A methionine on one of the target's helices lies beneath a cluster of greasy binder side chains, and it makes a good landmark for this site. The target is an HK97 gp10 family phage protein from a Candidatus Bathyarchaeota archaeon.

Here is its sequence: MRITKTVSLEDLAIELRMLPQKMAQAVQDSLNVPYMVAAAKAFCPVDTGALMDSIREERRGPYSVALVAGGEQYINPRTGRPVDYARHVHDGSSRMPPRPFLLQAILAEKHRLRGEILERTAEAT

And here is our starting minibinder, 83 residues long: MDIAEEAVEAVLQEAKEQGMSGREVIKELIQIFIYPVNPDDTEEYQRRRRRRADDDDDDAIEIELSVRFDEPAHERFMREFMQ

The predicted pose of the binder on its target:
């Protein structure tokens, strides 16, 4: 579609009035796909298979998702103990440096996520 | 004139010159109105995350990603250019 003064600003205005609604739907649809879990597993320390298996996405609202690892419900099958150390691995402690694998995944995927939102927002009905 | 208004005018002028489709115009315009917010960009989020870790008995770690879009800028554009 060409845009000129003679074509009609009213047609463009109609499209633009729907834009907030289209963006809101595109964001929600894009956040429903767990792309960041695979990235987080790739950054996760390899010798903690139970930690890797505990990585999941949890929705926090229509425009927000959390990338989560660990929790007492996740049991290491090798040791029988819960994955209660994810925070220390990620953020570090007095005895270990931080290995922020969730943050790394988010930073690696945010540009792709933005691109997907843009493509979905621009899709014709 | 603010940055959003100037950028919208540039997109509309480019569309006239190149005969851009409505889809192409929408793609250029939404770059003005949408941006993801990640934890590294907000000092308040980092402070809140540290507090939760200190008070939480559950050793799970989470990092929240939010996507924002600038509704006020879109509303301002509609008012100023589509009157």
């Amino acid at each position: 579609m060409r845009i000129t003064k003679t074509v009609s600003l009213e047609d463009l205005a109609i499209e633009l009035r729907m834009l907030p609604q289209k963006m809101a739907q595109a964001v929600q649809d894009s956040l429903n796909v767990p792309y960041m879990v695979a990235a987080a597993k790739a950054f996760c320390p390899v010798d903690t298979g139970a930690l890797m298996d505990s990585i999941r996405e949890e929705r926090r609202g229509p425009y927000s998702v959390a990338l989560v690892a660990g929790g007492e419900q996740y049991i290491n099958p090798r040791t029988g103990r819960p994955v209660d150390y994810a925070r220390h691995v990620h953020d570090g402690s007095s005895r270990m440096p931080p290995r922020p694998f969730l943050l790394q995944a988010i930073l690696a995927e945010k540009h792709r996520l933005r691109g997907e939102i843009l493509e979905r927002t621009a899709e014709a009905t | 004139m603010d940055i959003a208004e100037e950028a919208v005018e540039a997109v509309l002028q480019e569309a006239k010159e190149q005969g851009m489709s409505g889809r192409e115009v929408i793609k250029e315009l939404i770059q003005i109105f949408i941006y993801p917010v990640n934890p590294d960009d907000t000092e308040e989020y980092q402070r809140r995350r540290r507090r939760r870790a200190d008070d939480d008995d559950d050793d799970a770690i989470e990092i929240e990603l939010s996507v924002r879009f600038d509704e006020p800028a879109h509303e301002r554009f509609m008012r100023e250019f589509m009157q």

That methionine is target Met23. Binder helices rest on the hydrophobic surface around it, while binder residues 61 to 67 pair with a target strand. None of these binders has been made or tested, so every structure and binding effect is a prediction. We compare each variant with the reference, the best design so far, and edits are always on the binder.

We begin with Asp56Pro/Ile61Val. Loop residue Asp56 has no lasting contact, while Ile61, on the pairing strand, touches target Ala69, Ala86, Arg87, His90 and Leu102. This variant is predicted to bind about as tightly as the reference. The shorter valine stops packing against Ala69 and Leu102 but keeps the backbone hydrogen bond to Ala69, which may be enough.

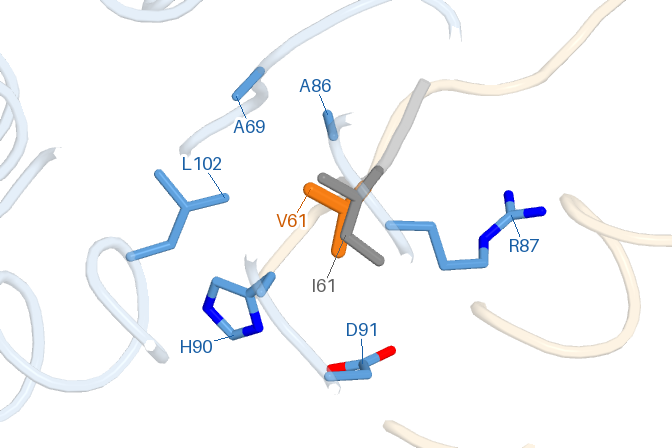
Ile61Val, with the old side chain gray, the new one orange, and target residues including Ala69, His90 and Leu102 blue. In every panel, a dashed line is a polar contact in that particular model; only those that persist from model to model count as bonds in the text.

Next is Ala53Met/Asp59Asn/Glu71Asp. In a loop, Ala53 grazes target Arg87 and Asp59 lies against the like-charged target Asp84; helical Glu71 has no steady partner. If we introduce these edits, we see looser predicted binding. Removing a repulsion sounds helpful, but no reliable pose emerges to explain the loss.

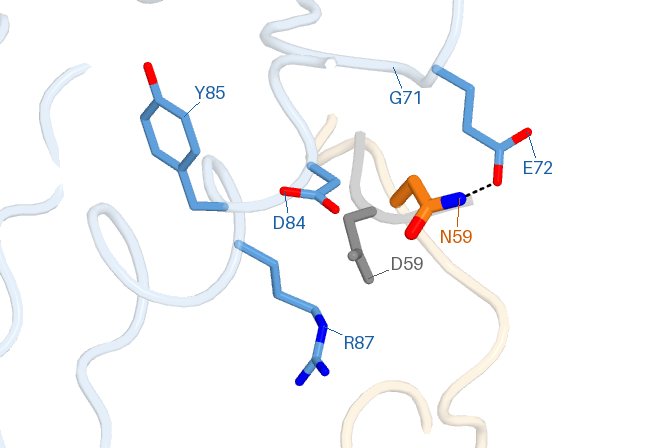
Asp59Asn beside target Glu72, Asp84 and Arg87.

Consider Asn38Leu/Ile61Leu/Leu65Tyr. Loop residue Asn38 skims target Ile106, Leu107 and Lys110, while on the strand Ile61 meets His90 and Leu65 meets Ile106. Following these edits, the binder is expected to hold as tightly as the reference. Leu61 keeps most of the old packing, and Tyr65 trades Ile106 for target Leu31, Met36 and Leu113, perhaps an even exchange.

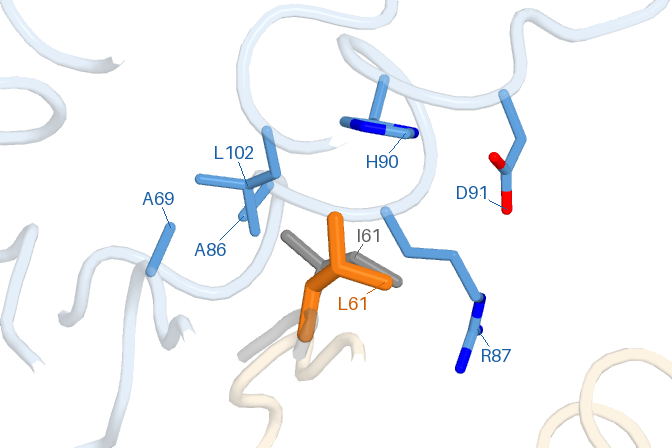
Ile61Leu among target Ala86, Arg87, His90 and Leu102.

In Arg49Val/Ala60Asp/Phe77Ser, we change a helical arginine salt-bridged to target Asp91, a loop alanine brushing target Val68 through Gly71, and a last-helix phenylalanine resting on target Leu16. The variant is predicted to bind less tightly than the reference. Its pose is uncertain. Stripping a large hydrophobic group from Leu16 is a plausible cost, but we cannot separate the edits.

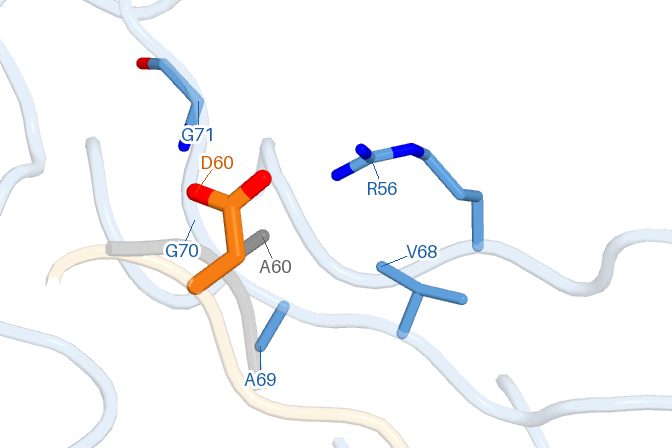
Ala60Asp near target Arg56, Val68 and Gly70.

Asp59Gly/Ile61Leu/Leu65Arg returns to the residues facing target Asp84, His90 and Ile106, respectively. If we make these edits, computed binding holds steady. Glycine removes the like charge, Leu61 stays on His90, and Arg65 lies along target Met36, Val65 and Ile106, its hydrocarbon stem probably standing in for leucine.

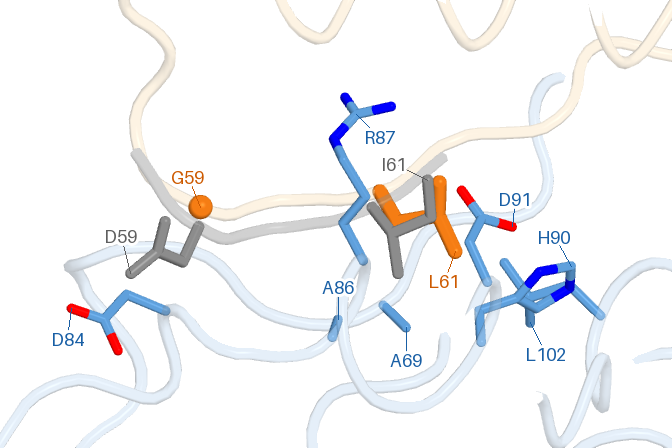
Ile61Leu and Asp59Gly with target Ala69, Asp84 and His90.

Now take Lys27Ile/Arg49Asn/Phe69Tyr. Helical Lys27 and Arg49 form salt bridges with target Glu119 and Asp91, and strand residue Phe69 covers target Pro20 and Met23. After these edits, predicted affinity is about unchanged. Both bridges go, Tyr69 keeps the ring's packing, and binder Tyr45 gains hydrogen bonds to target His90 and Asp91. The bridges seem dispensable, or at least replaceable.

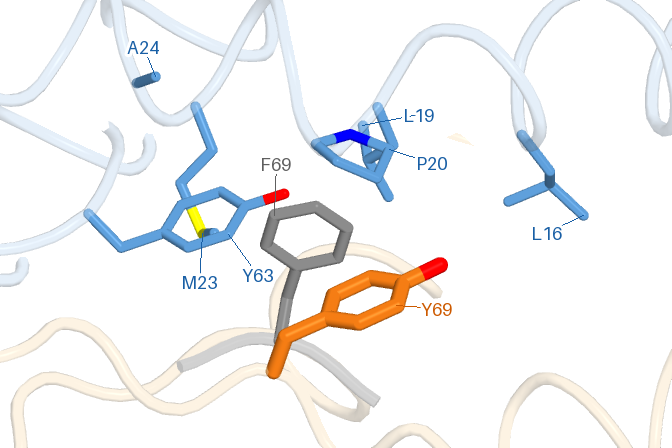
Phe69Tyr next to target Pro20, Met23 and Tyr63.

Phe33Ser/Asp40Tyr alters a helical ring lying on target Leu19 and Met23, and a loop residue touching target Leu103. This variant is modelled as binding about as tightly as the reference. Ser33 loses contact, but Tyr40 finds target Pro98, and binder Val11 and Phe69 reach target Leu16 and Val27, which may compensate.

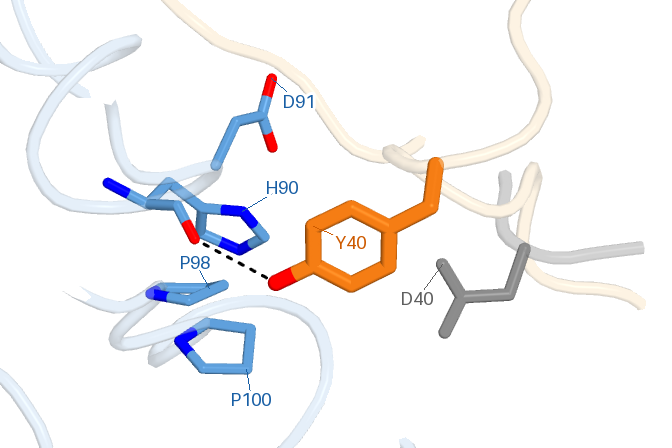
Asp40Tyr near target His90, Pro98 and Pro100, with the old binder overlaid on the new pose.

With Gln31Ala/Met82Leu, both edits are in helices. Gln31 hydrogen-bonds through its backbone to target Arg114, and Met82 touches target Leu12 and Ala13. If we introduce the pair, we expect steady binding. Ala31 only grazes Arg114, and Leu82 settles on target Leu9 and Ala13, apparently swapping one greasy contact for another.

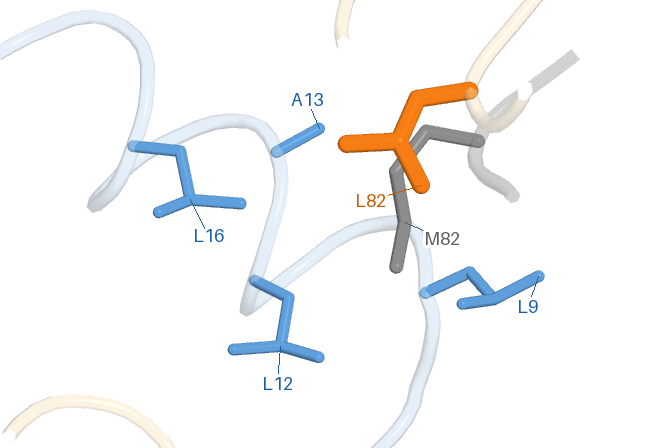
Met82Leu with target Leu9, Leu12 and Ala13.

Then comes Lys27Leu/Ala53Ser, at the lysine bridging to target Glu119 and the alanine near target Arg87. Following these edits, the binder is predicted to match the reference. Ser53 has no lasting contact, and Leu27 keeps the lysine's packing on target Ala122, again suggesting that the bridge adds little.

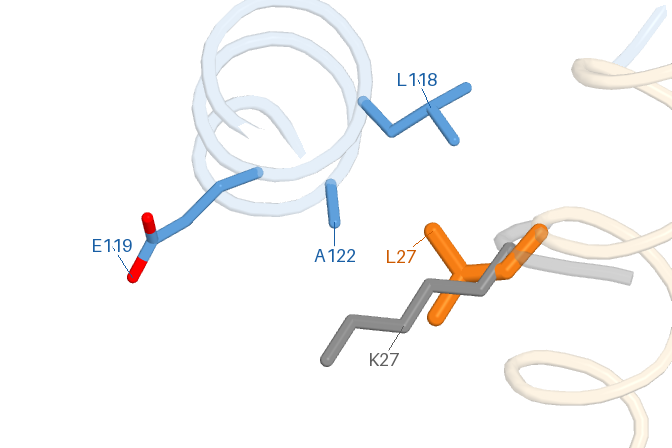
Lys27Leu facing target Leu118, Glu119 and Ala122.

Asp59Glu/Leu65Phe/Met82Val changes the loop acid beside target Asp84, the strand leucine on Ile106, and the methionine on Leu12 and Ala13. This variant is predicted to bind more tightly, and it becomes the reference, carrying all three edits forward. Phe65 spans target Met36, Val65, Ile106 and Leu113, while binder Val37 gains target Lys110 and Leu113. Val82 touches target Leu9 and Ala13, and Glu59 nears another acid, target Glu72. A wholly nonpolar ring at 65 may suit this hydrophobic pocket better than tyrosine or arginine, though no edit is isolated.

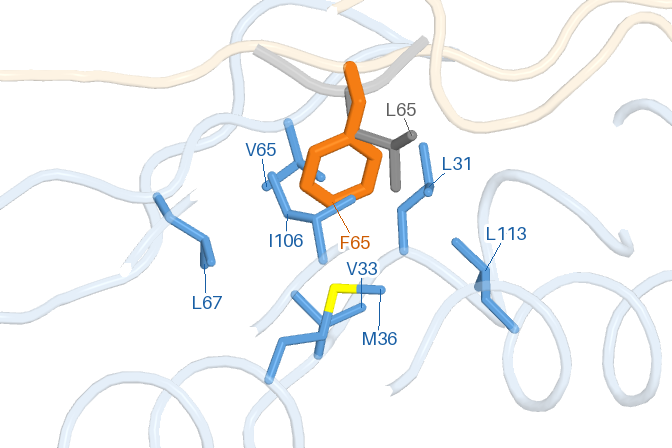
Leu65Phe among target Met36, Val65, Ile106 and Leu113.

From there we try Ile61Val/Phe69Asp/Phe77Leu. Ile61 sits by target His90, Phe69 covers target Leu19, Pro20 and Met23, and Phe77 touches target Leu9 and Leu16. If we introduce these edits, modelled binding loosens. There is no dependable pose, but valine at 61 is tolerated earlier, so suspicion falls on a charge facing the Met23 patch or the missing ring at 77.

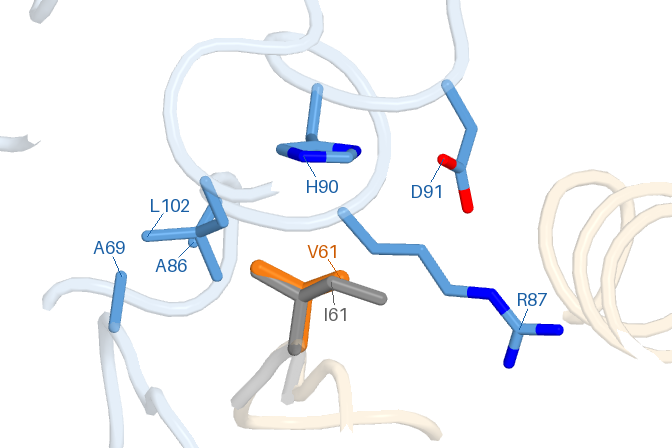
Ile61Val with target Ala69, Ala86, Arg87 and His90.

In Asn38Ile/Arg52Ile/Phe77Tyr, Asn38 starts out skimming target Leu107 and Lys110, loop residue Arg52 hydrogen-bonds to the backbone of target Gly92, and Phe77 lies on Leu9 and Leu16. Following these edits, the binder is expected to bind less tightly. Ile38 gains packing on target Ile106 and Lys110, but the Gly92 bond disappears and Tyr77 has no steady contact. Either loss could matter; a hydroxyl may sit poorly among leucines.

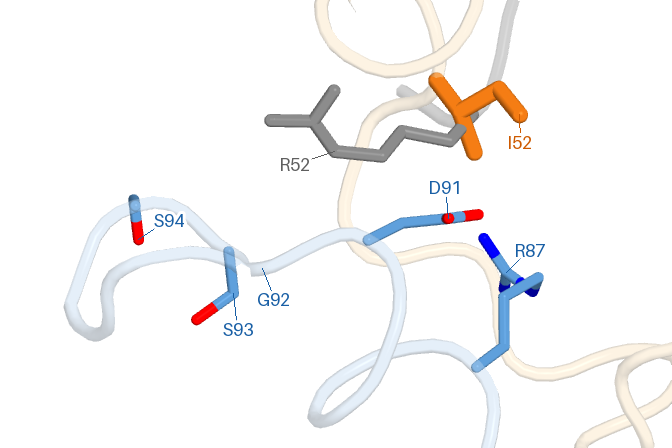
Arg52Ile near target Arg87, Asp91 and Gly92.

Gln18Ser/Arg52His pairs a first-helix glutamine that has no regular target partner with that same arginine on Gly92. The variant is predicted to bind far less tightly than the reference. Histidine may lack the arginine's reach and charge, but without a trustworthy pose that remains a guess.

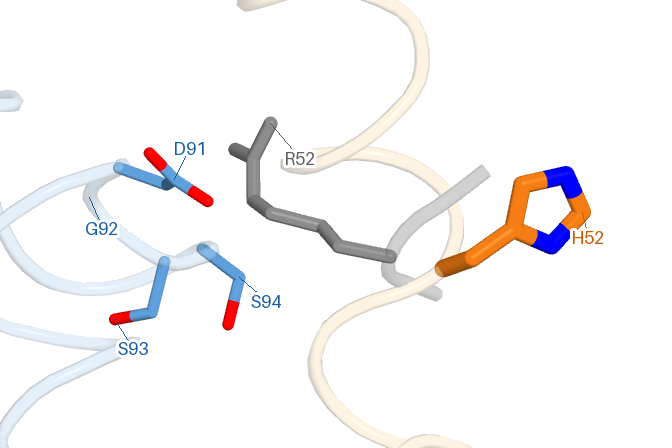
Arg52His beside target Asp91, Gly92, Ser93 and Ser94.

Now Lys27Ile/Met78Tyr. In this reference Lys27 leans on target Ala122, and Met78, in the last helix, on target Leu16 and Arg17. If we make both edits, we see weaker computed binding. The pose shifts, and neither new residue holds a contact. Since isoleucine at 27 is tolerated earlier, the bulky, rigid tyrosine is the likelier cause.

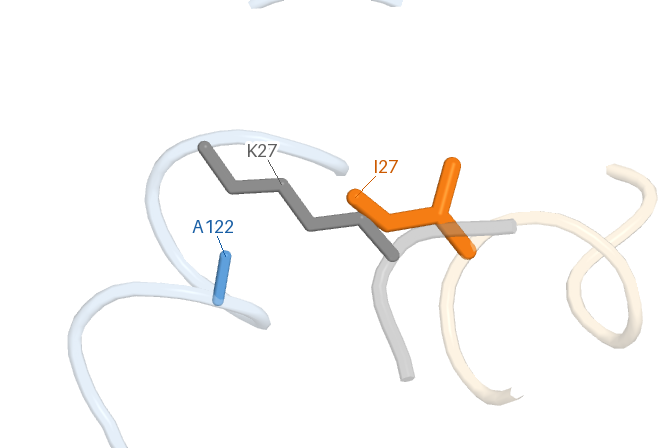
Lys27Ile with target Ala122.

Gln31Met/Tyr45Lys/Phe69Val takes in the glutamine at target Arg114 and Leu118, a helical tyrosine on target His90, and the ring over Leu19, Pro20 and Met23. After these edits, predicted binding is looser. Met31 lets go of Leu118, Lys45 has no stable partner, and Val69 reaches only Met23. Thinner packing is a reasonable explanation.

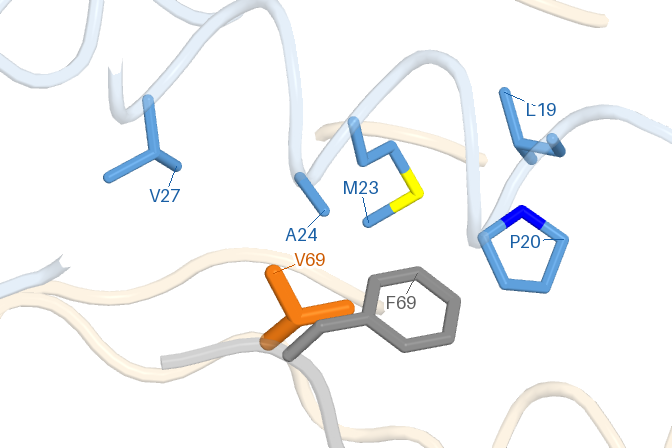
Phe69Val facing target Leu19, Pro20 and Met23.

Consider Ile34Phe/His74Phe. Ile34, on the first strand, touches target Met23 and Leu118. His74, in the last helix, touches target Pro20 and hydrogen-bonds to the backbone of target Leu16. This variant is predicted to bind far more tightly, and both edits pass into the new reference. Phe34 covers target Leu19, Pro20, Met23 and Tyr63, and Phe74 joins it on Leu19 and Pro20. Burying that patch under aromatic rings probably outweighs the lost hydrogen bond, though we cannot divide the credit.

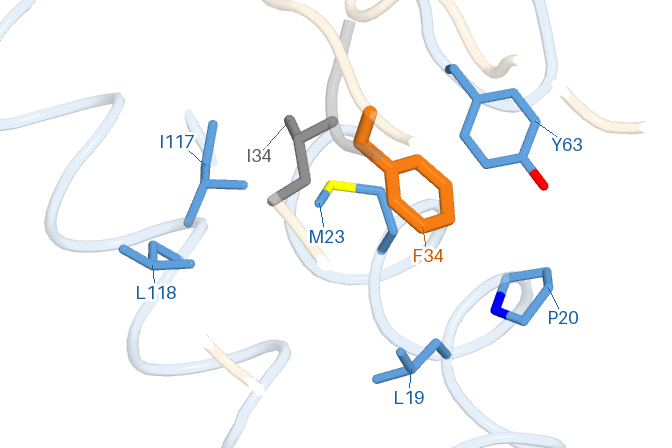
Ile34Phe among target Leu19, Pro20, Met23 and Tyr63.

In Thr42Ile/Gln46Tyr/Ala60Ser, loop Thr42 and helical Gln46 begin without steady contacts, and Ala60 brushes the target around Gly70. If we introduce these edits, we get much looser predicted binding. Yet Ile42 reaches target Leu103 and Leu107, Tyr46 hydrogen-bonds to the backbone of target His90, and Ser60 rests on Gly70. Contacts elsewhere come and go, and they do not explain so large a drop.

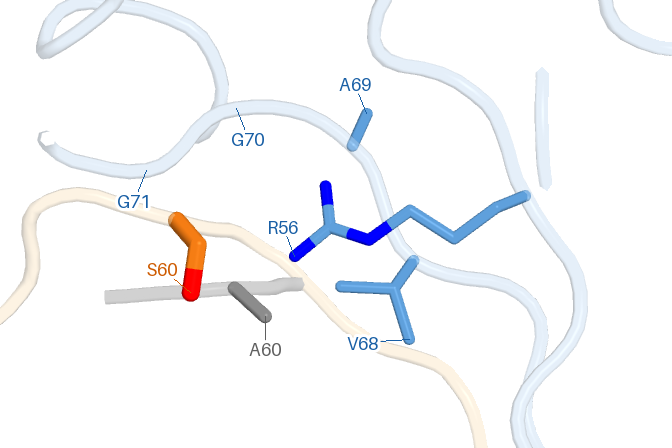
Ala60Ser near target Arg56, Val68 and Gly70.

The best design overall is therefore Ile34Phe/Asp59Glu/Leu65Phe/His74Phe/Met82Val, predicted to bind far more tightly than the start, with a confidently modelled interface.

Its sequence is: MDIAEEAVEAVLQEAKEQGMSGREVIKELIQIFFYPVNPDDTEEYQRRRRRRADDDDDEAIEIEFSVRFDEPAFERFMREFVQ

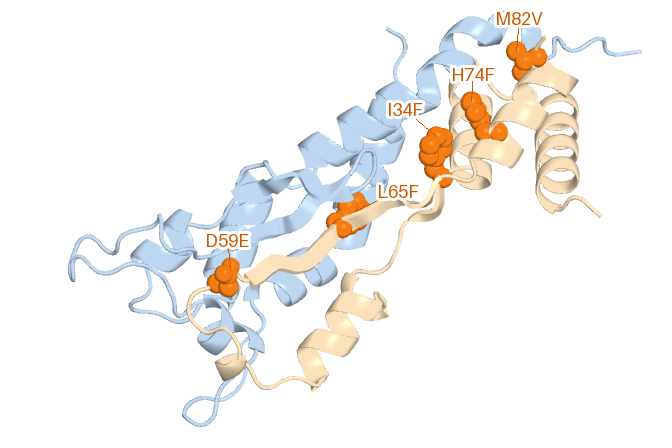
The final complex, with the target pale blue, the binder pale orange, and side chains that differ from the start as orange spheres.

So what does this target want? The predictions favor nonpolar rings around its Leu19, Pro20 and Met23, supplied by phenylalanines at binder positions 34, 69 and 74. They favor a strand paired with the target's own, with an aliphatic residue at 61, isoleucine retained at 63, and phenylalanine at 65 facing target Ile106. They also favor keeping binder Phe77 and Met78 against target Leu16, and perhaps Arg52, although it shows no steady contact in the final model. The salt bridges from binder positions 27 and 49 look optional.

Because the edits come in groups, these preferences are inferences. With that caution, the predictions argue against a small or charged residue at 69, against tyrosine at 77 or 78, and against assuming that extra contacts at the rim mean tighter binding.